# Shaping a minibinder against a fasciclin domain-containing protein

The target was a fasciclin domain-containing protein from Pontibacter, possibly a single domain of it: MLFNIMKLLYQKLYANIAIIVLLLVYLQPVQAQEMALVPKERMTLMQYVMQERPVLAGLITKAGLTPMLSDKELYTVLAPPEAELTALQQLAPARLRAVISNHILKGAYLEKDLKDGSTVETVAQTKLNIFRKKDHTLVDGVRIESANTQVENGVLHGLSGKLTLE

The starting design was a minibinder of 74 residues: DDDDEQELKDFLKRLKALTKVLKILKEALKDVKDKEEKIKIARKVFAKQFNKVPPRNQDLFMQPYQEILKILGQ

Modelled complex:
């Protein structure tokens, strides 16, 4: 038996006593609870990201941007693949905020609203060049792979990779 | 003294909200065996309840979200 590993696990659980107590309460039989369903069109960007893109959700939280994406104002999130985001988890909050803000546009931009040859400004106040190809759209040279996820407070587009922070 | 009482009330509200999420999660995961399916369900449950969290507490709500997903991924 690896006693030191068990001791480390107990210390980690002990440090989160409130969570441990609540888990123990949940091991008991419970009364039925009604679950509310939320249609996709009534989710906020933050809710959608929490559901579909958990690495990005964590980065948004560390960057302190959760309230912005839960707000009434309209935004567009340009979301890189989750695998490309894991390395960013170690960045300090201020640097992470700059990187994540470079992936957020103010206003709801469907792919059709991204005009060929135009620029759009990010929340980081950088400008992204838009090029329309026959069968896809490039944002600063990065392809939109899954477009037009519409939610209550905006739009999310999946990108093929990260945008470069200037 | 009034600041201490308000902080306790806020803490108890957060515990009550977390307790509600964990009760929903327990029922939703009851017969689920697949690890990836457990994680997907947990993400949906937390995302659904997030809208009911006051804005000032939303960052604190993300802590149990991340911890539970970490535990389920083990």

Let's begin with the site. The binder's second and third helices lay against a helical surface of the target, where nonpolar Met46, Met50, Pro54 and Ala57 sat among polar Gln47, Gln51, Thr61 and Thr66. Its first helix reached the target's Leu22, Tyr26, Gln28 and Val30. Every structure and outcome here came from a computer prediction, and none from an experiment.

## 1. K23V and N51H

Scoring of K23V with N51H placed the design about level with the start in predicted binding. On helix 1, the binder's Lys23 had only grazed target Val30, whereas valine rested against both Val25 and Val30. On helix 2, histidine gave up the hydrogen bond from binder Asn51 to target Gln47. Gain and loss may have cancelled, and neither change was kept.

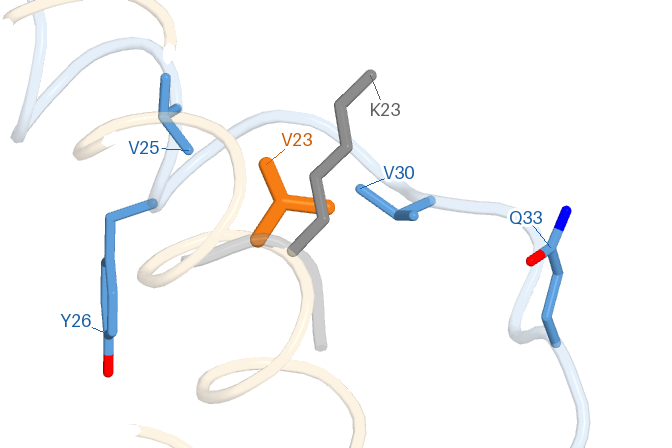
K23V, with the old side chain gray, the new one orange, and target Val25, Tyr26 and Val30 blue. The close-ups each come from a single predicted structure, whose polar contacts are dashed; the text goes by what most predictions agree on, which may be fewer bonds.

## 2. V21I and Y65L

What was modeled here was V21I with Y65L, and it appeared to impair binding severely, leaving no reliable placement for the binder. Its Val21 had made no lasting contact. Its Tyr65, on helix 3, had hydrogen-bonded to the backbone of target Met50 and covered Met50, Pro54 and Ala57. Leucine has neither ring nor hydroxyl, which makes Y65L the likelier cause.

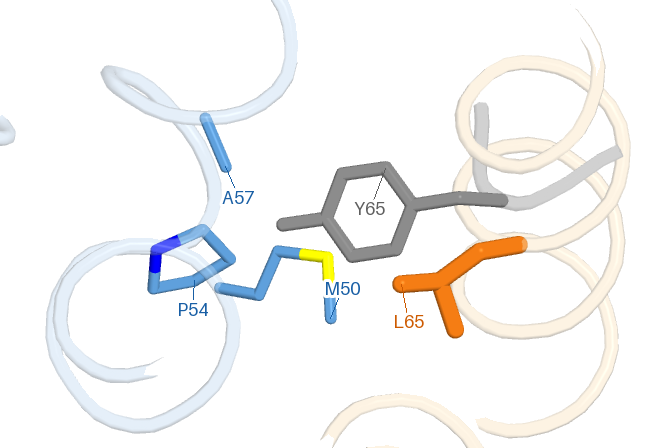
Y65L beside target Met50, Pro54 and Ala57.

## 3. T19Y and M62I

Here's what T19Y and M62I did: they sharply lowered predicted affinity, and the binding arrangement became uncertain. Binder Thr19 had no regular partner, but Met62, on helix 3, had nestled among target Met46, Met50, Ala57 and Thr61. Isoleucine is also hydrophobic, yet it is shorter and branches near the backbone, so it may have fitted poorly.

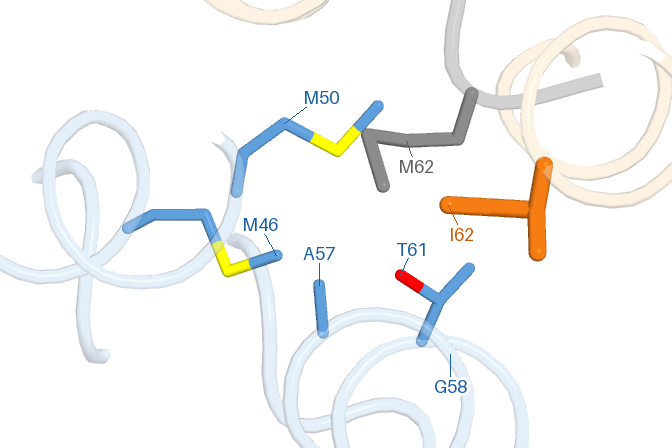
M62I among target Met46, Met50, Ala57 and Thr61.

## 4. L22N and M62A

With L22N and M62A, the modeled association seemed to deteriorate greatly, and no convincing complex emerged. The binder's Leu22, on helix 1, had leaned on the target's own Leu22. Asparagine made that position polar, while alanine removed most of binder Met62's side chain. Either loss of hydrophobic contact could have been responsible.

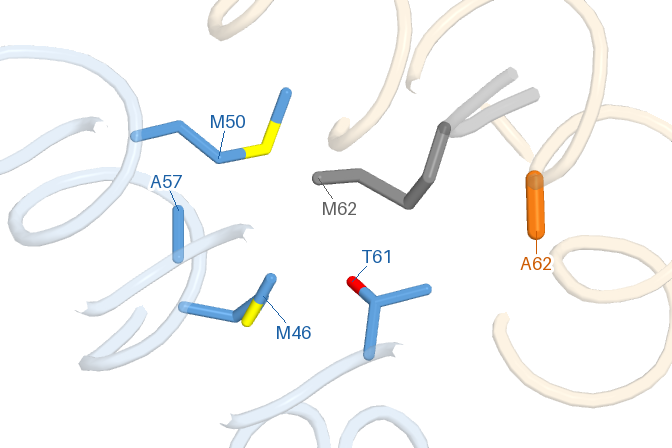
M62A laid onto the earlier pose, with target Met46, Met50, Ala57 and Thr61.

## 5. V21Y and K48F

The V21Y and K48F variant was one to drop, predicted to bind worse. On helix 2, binder Lys48 had touched target Val38 and hydrogen-bonded to the backbone of Ala36. Phenylalanine lay against target Met35 and Val38 but could not supply that bond. The binder shifted, its Lys26 lost a hydrogen bond to the backbone of target Gln28, and its new Tyr21 found no steady partner.

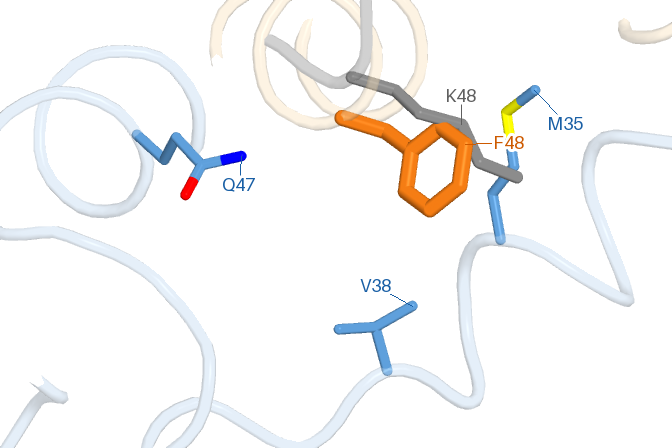
K48F near target Met35, Val38 and Gln47, with the old binder laid onto the new pose.

## 6. K20R and R43K

Scoring of K20R with R43K put predicted binding far below the best design so far, still the starting one, and gave no dependable pose. Binder Lys20 had no persistent contact. Arg43, on helix 2, had lain along target Gln51 and Pro54 and hydrogen-bonded to the Gln51 backbone. Lysine preserved the charge, so arginine's reach and broad guanidinium group may have been what mattered.

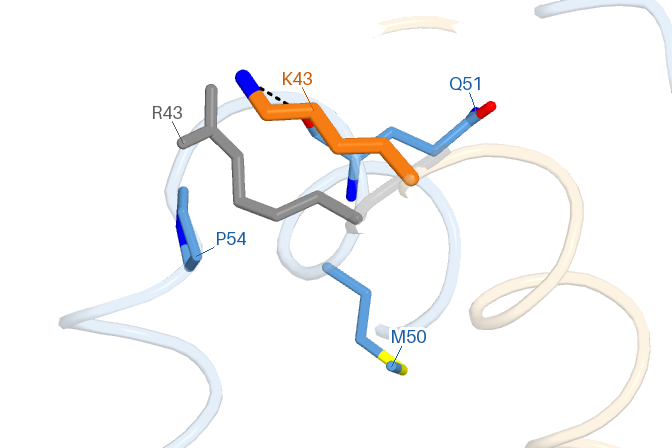
R43K beside target Met50, Gln51 and Pro54.

## 7. L22N and Q58L

Next to be modeled was L22N with Q58L, which appeared to weaken binding greatly and left the binder's position unresolved. On helix 3, its Gln58 had only brushed target Thr66, Pro67 and Ser70. A second setback with asparagine opposite target Leu22 cast suspicion on L22N, although that change was never tested alone.

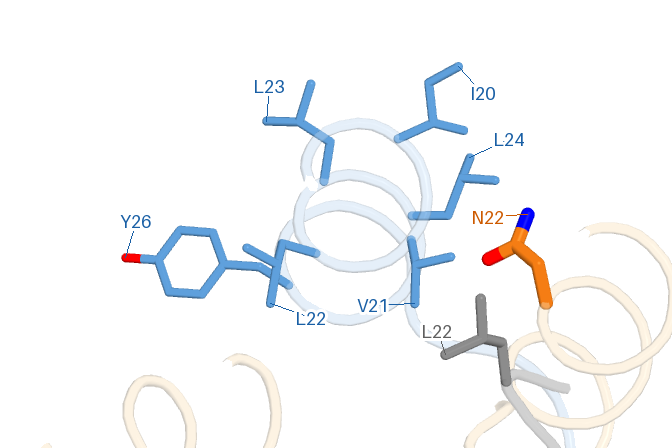
The binder's L22N near target Val21, Leu22, Leu23 and Tyr26.

## 8. K20I and R43S

Here's what K20I and R43S did: they cut computed affinity steeply, with no trustworthy structure to inspect. Serine is probably too short to reach the backbone of target Gln51 or cover Pro54 as binder Arg43 had. Isoleucine at binder position 20 may also have contributed.

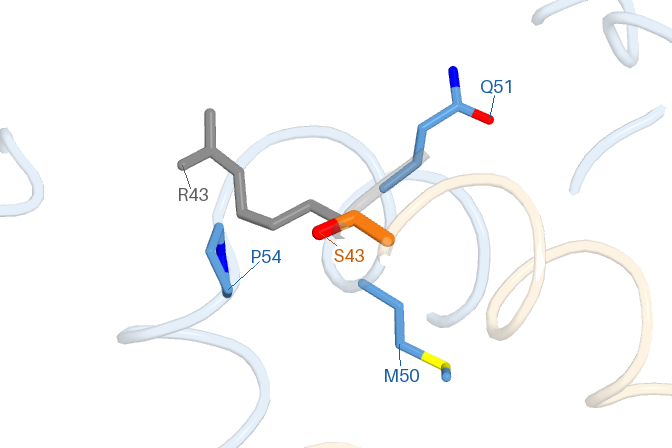
R43S with target Met50, Gln51 and Pro54.

## 9. F46Q and F61I

With F46Q and F61I, the predicted association became far weaker and its geometry unclear. The binder's Phe46, on helix 2, and Phe61, on helix 3, had scarcely reached target Met50, so their contacts did not explain a loss this large. Perhaps the rings supported the binder's own fold.

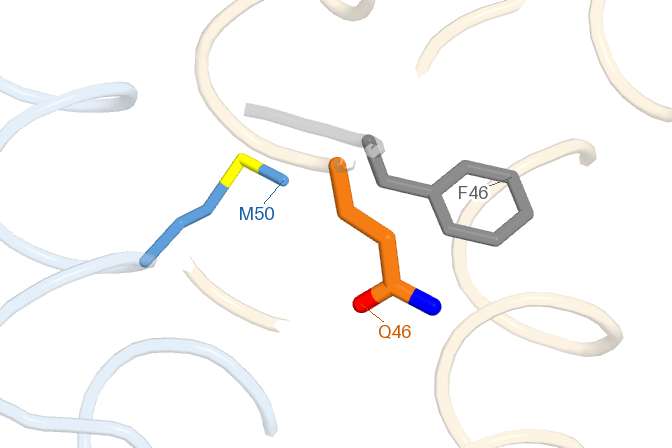
F46Q beside target Met50.

## 10. I24T and A47L

The I24T and A47L variant was discarded, with far worse predicted binding and no settled pose. Binder Ile24 had no stable contact, while Ala47, on helix 2, sat close enough to target Gln47 to hydrogen-bond through its own backbone. Leucine may have been too bulky for so close an approach.

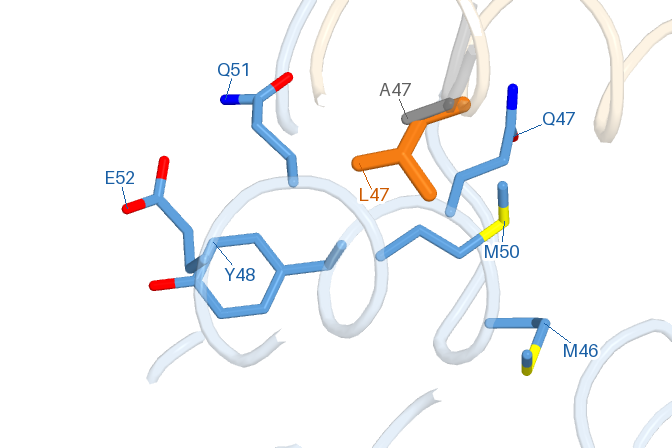
A47L laid onto the earlier pose, near target Gln47, Met50 and Gln51.

## 11. I24L and K48S

Scoring of I24L with K48S placed predicted binding above the best design so far, and both changes were carried forward. On helix 1, binder Leu24 just reached target Met35. Ser48 traded lysine's hydrogen bond and packing for glancing contacts with target Met35, Ala36, Val38 and Gln47. These contacts did not explain the gain. The bond from binder Lys26 to target Gln28 vanished here too, suggesting it was dispensable.

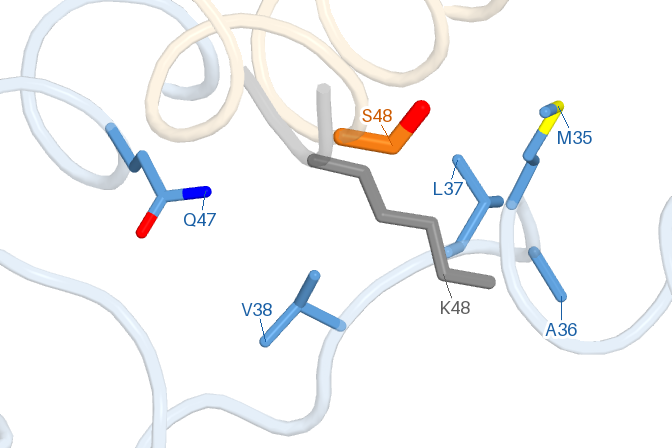
K48S near target Met35, Ala36, Val38 and Gln47.

## 12. D4E and M62A

What was modeled this time was D4E with M62A, and it appeared to impair binding badly. On helix 1, the new Glu4 met target Phe3. Binder Ala62 retained only target Thr61, losing Met46, Met50 and Ala57. The binder moved, gaining contacts such as its Phe11 with target Tyr14, while its Tyr65 left target Ala57. The additions apparently could not make up for the missing methionine.

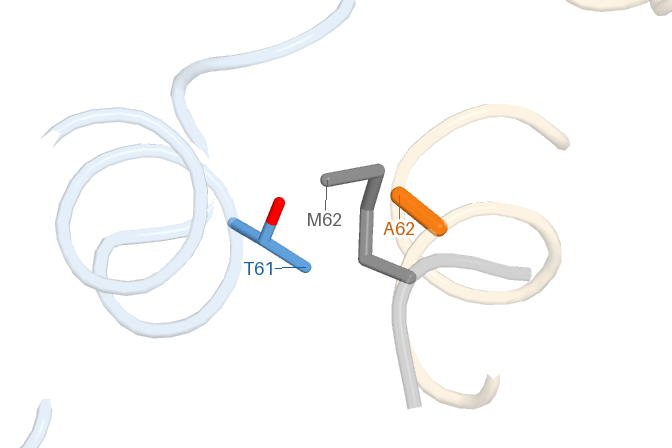
M62A beside target Thr61, with the old binder laid onto the new pose.

## 13. R43Y and Q49W

Here's what R43Y and Q49W did: they greatly reduced expected affinity, and the binder could not be placed with confidence. Its Gln49, on helix 2, had no consistent target contact. Tyrosine perhaps could not reproduce arginine's bond to the backbone of target Gln51, though the bulky tryptophan might have caused trouble of its own.

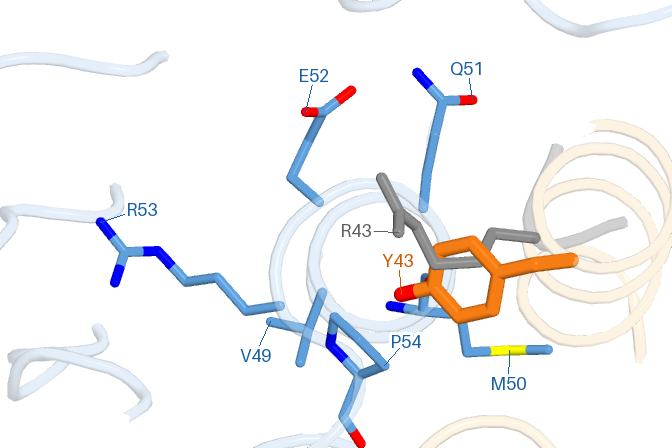
R43Y laid onto the earlier pose, near target Met50, Gln51 and Pro54.

## 14. A47S and S48N

With A47S and S48N, the computed association seemed to deteriorate drastically, leaving no clear binding mode. Serine added a hydroxyl where binder Ala47 pressed against target Gln47, and asparagine enlarged the lightly engaged Ser48 next door. As with leucine earlier, crowding at position 47 was plausible but unproven.

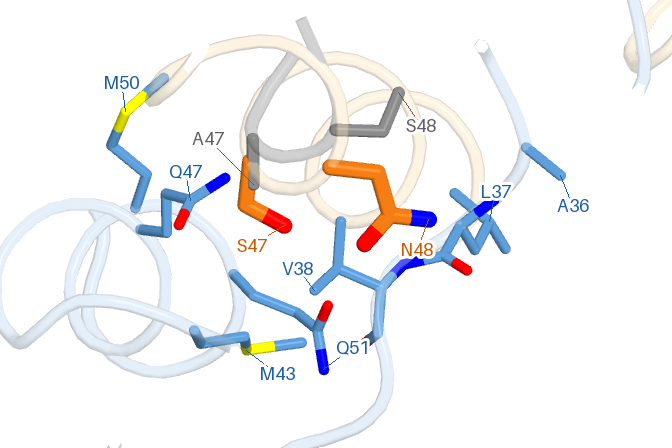
A47S and S48N laid onto the earlier pose, near target Ala36, Val38, Gln47 and Gln51.

## 15. F50L and N51P

The F50L and N51P variant was a keeper, predicted to bind better. On helix 2, binder Leu50 held on to target Met46, Met50 and Thr66 but let go of Gln47. Binder Pro51 rested on Gln47 without asparagine's hydrogen bond. The pose shifted, bringing binder Arg43 onto target Met50, and binder Ala47 onto Met50 and Gln51. A smaller side chain and a rigid proline may together have let the helix settle closer.

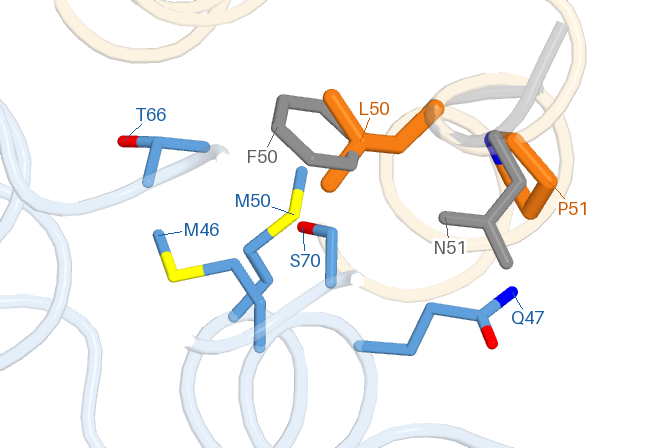
F50L and N51P near target Met46, Gln47, Met50 and Thr66, with the old binder laid onto the new pose.

## 16. F61Y and Q66L

Scoring of F61Y with Q66L put predicted binding above the best design so far, and both helix 3 changes stayed. Binder Gln66 had merely skimmed target Gly58, whereas leucine sat against Gly58 and Thr61. Glycine leaves room on a helix surface that a nonpolar side chain can fill, which may have helped. Binder Tyr61 lightly touched target Tyr14 and Met50, where phenylalanine by then had no steady contact.

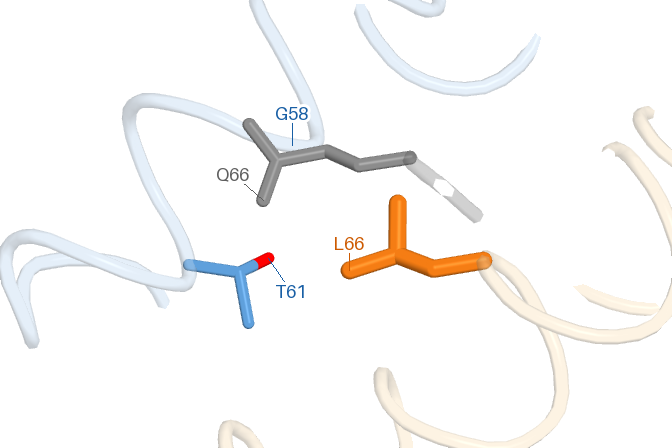
Q66L beside target Gly58 and Thr61.

## What the target wants

The best design overall was design 16, carrying I24L, K48S, F50L, N51P, F61Y and Q66L: DDDDEQELKDFLKRLKALTKVLKLLKEALKDVKDKEEKIKIARKVFASQLPKVPPRNQDLYMQPYLEILKILGQ

It was predicted to bind far better than the start, with a confidently modeled interface. Its first helix now met target Phe3, Lys7, Tyr10, Tyr14 and Met35, including a salt bridge from binder Glu7 to target Lys7.

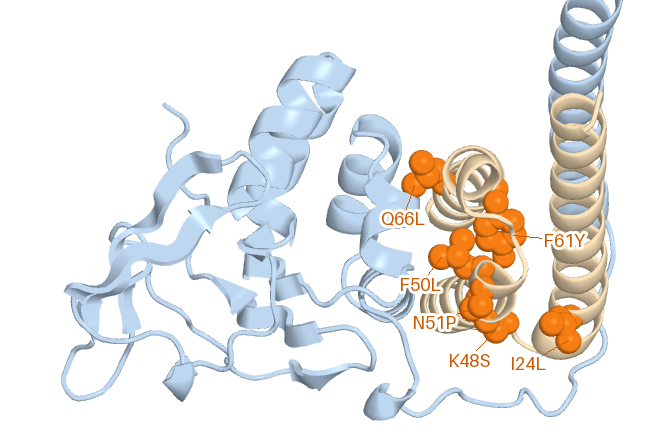
The final complex, with the target pale blue, the binder pale orange and side chains that differ from the start as orange spheres.

So what should we take away? Changes came in pairs, so lessons about single positions remain inferences. The predictions favor a binder that surrounds target Met50: a long, flexible methionine at 62, a small alanine at 47, and arginine at 43 and tyrosine at 65, which both pack and hydrogen-bond to the target's backbone. Around that center, they favor three pairs on the binder: Leu24 with a small Ser48, Leu50 with Pro51, and Tyr61 with a nonpolar Leu66.

They argue against shortening or branching binder Met62, enlarging Ala47, or replacing Arg43 even with another positive charge. They also counsel against stripping the ring from Tyr65, removing the aromatics at 46 and 61 together, or making binder Leu22 polar. At the center of this site, the predictions favor side chains of the fitting shape, and similar chemistry alone appears insufficient.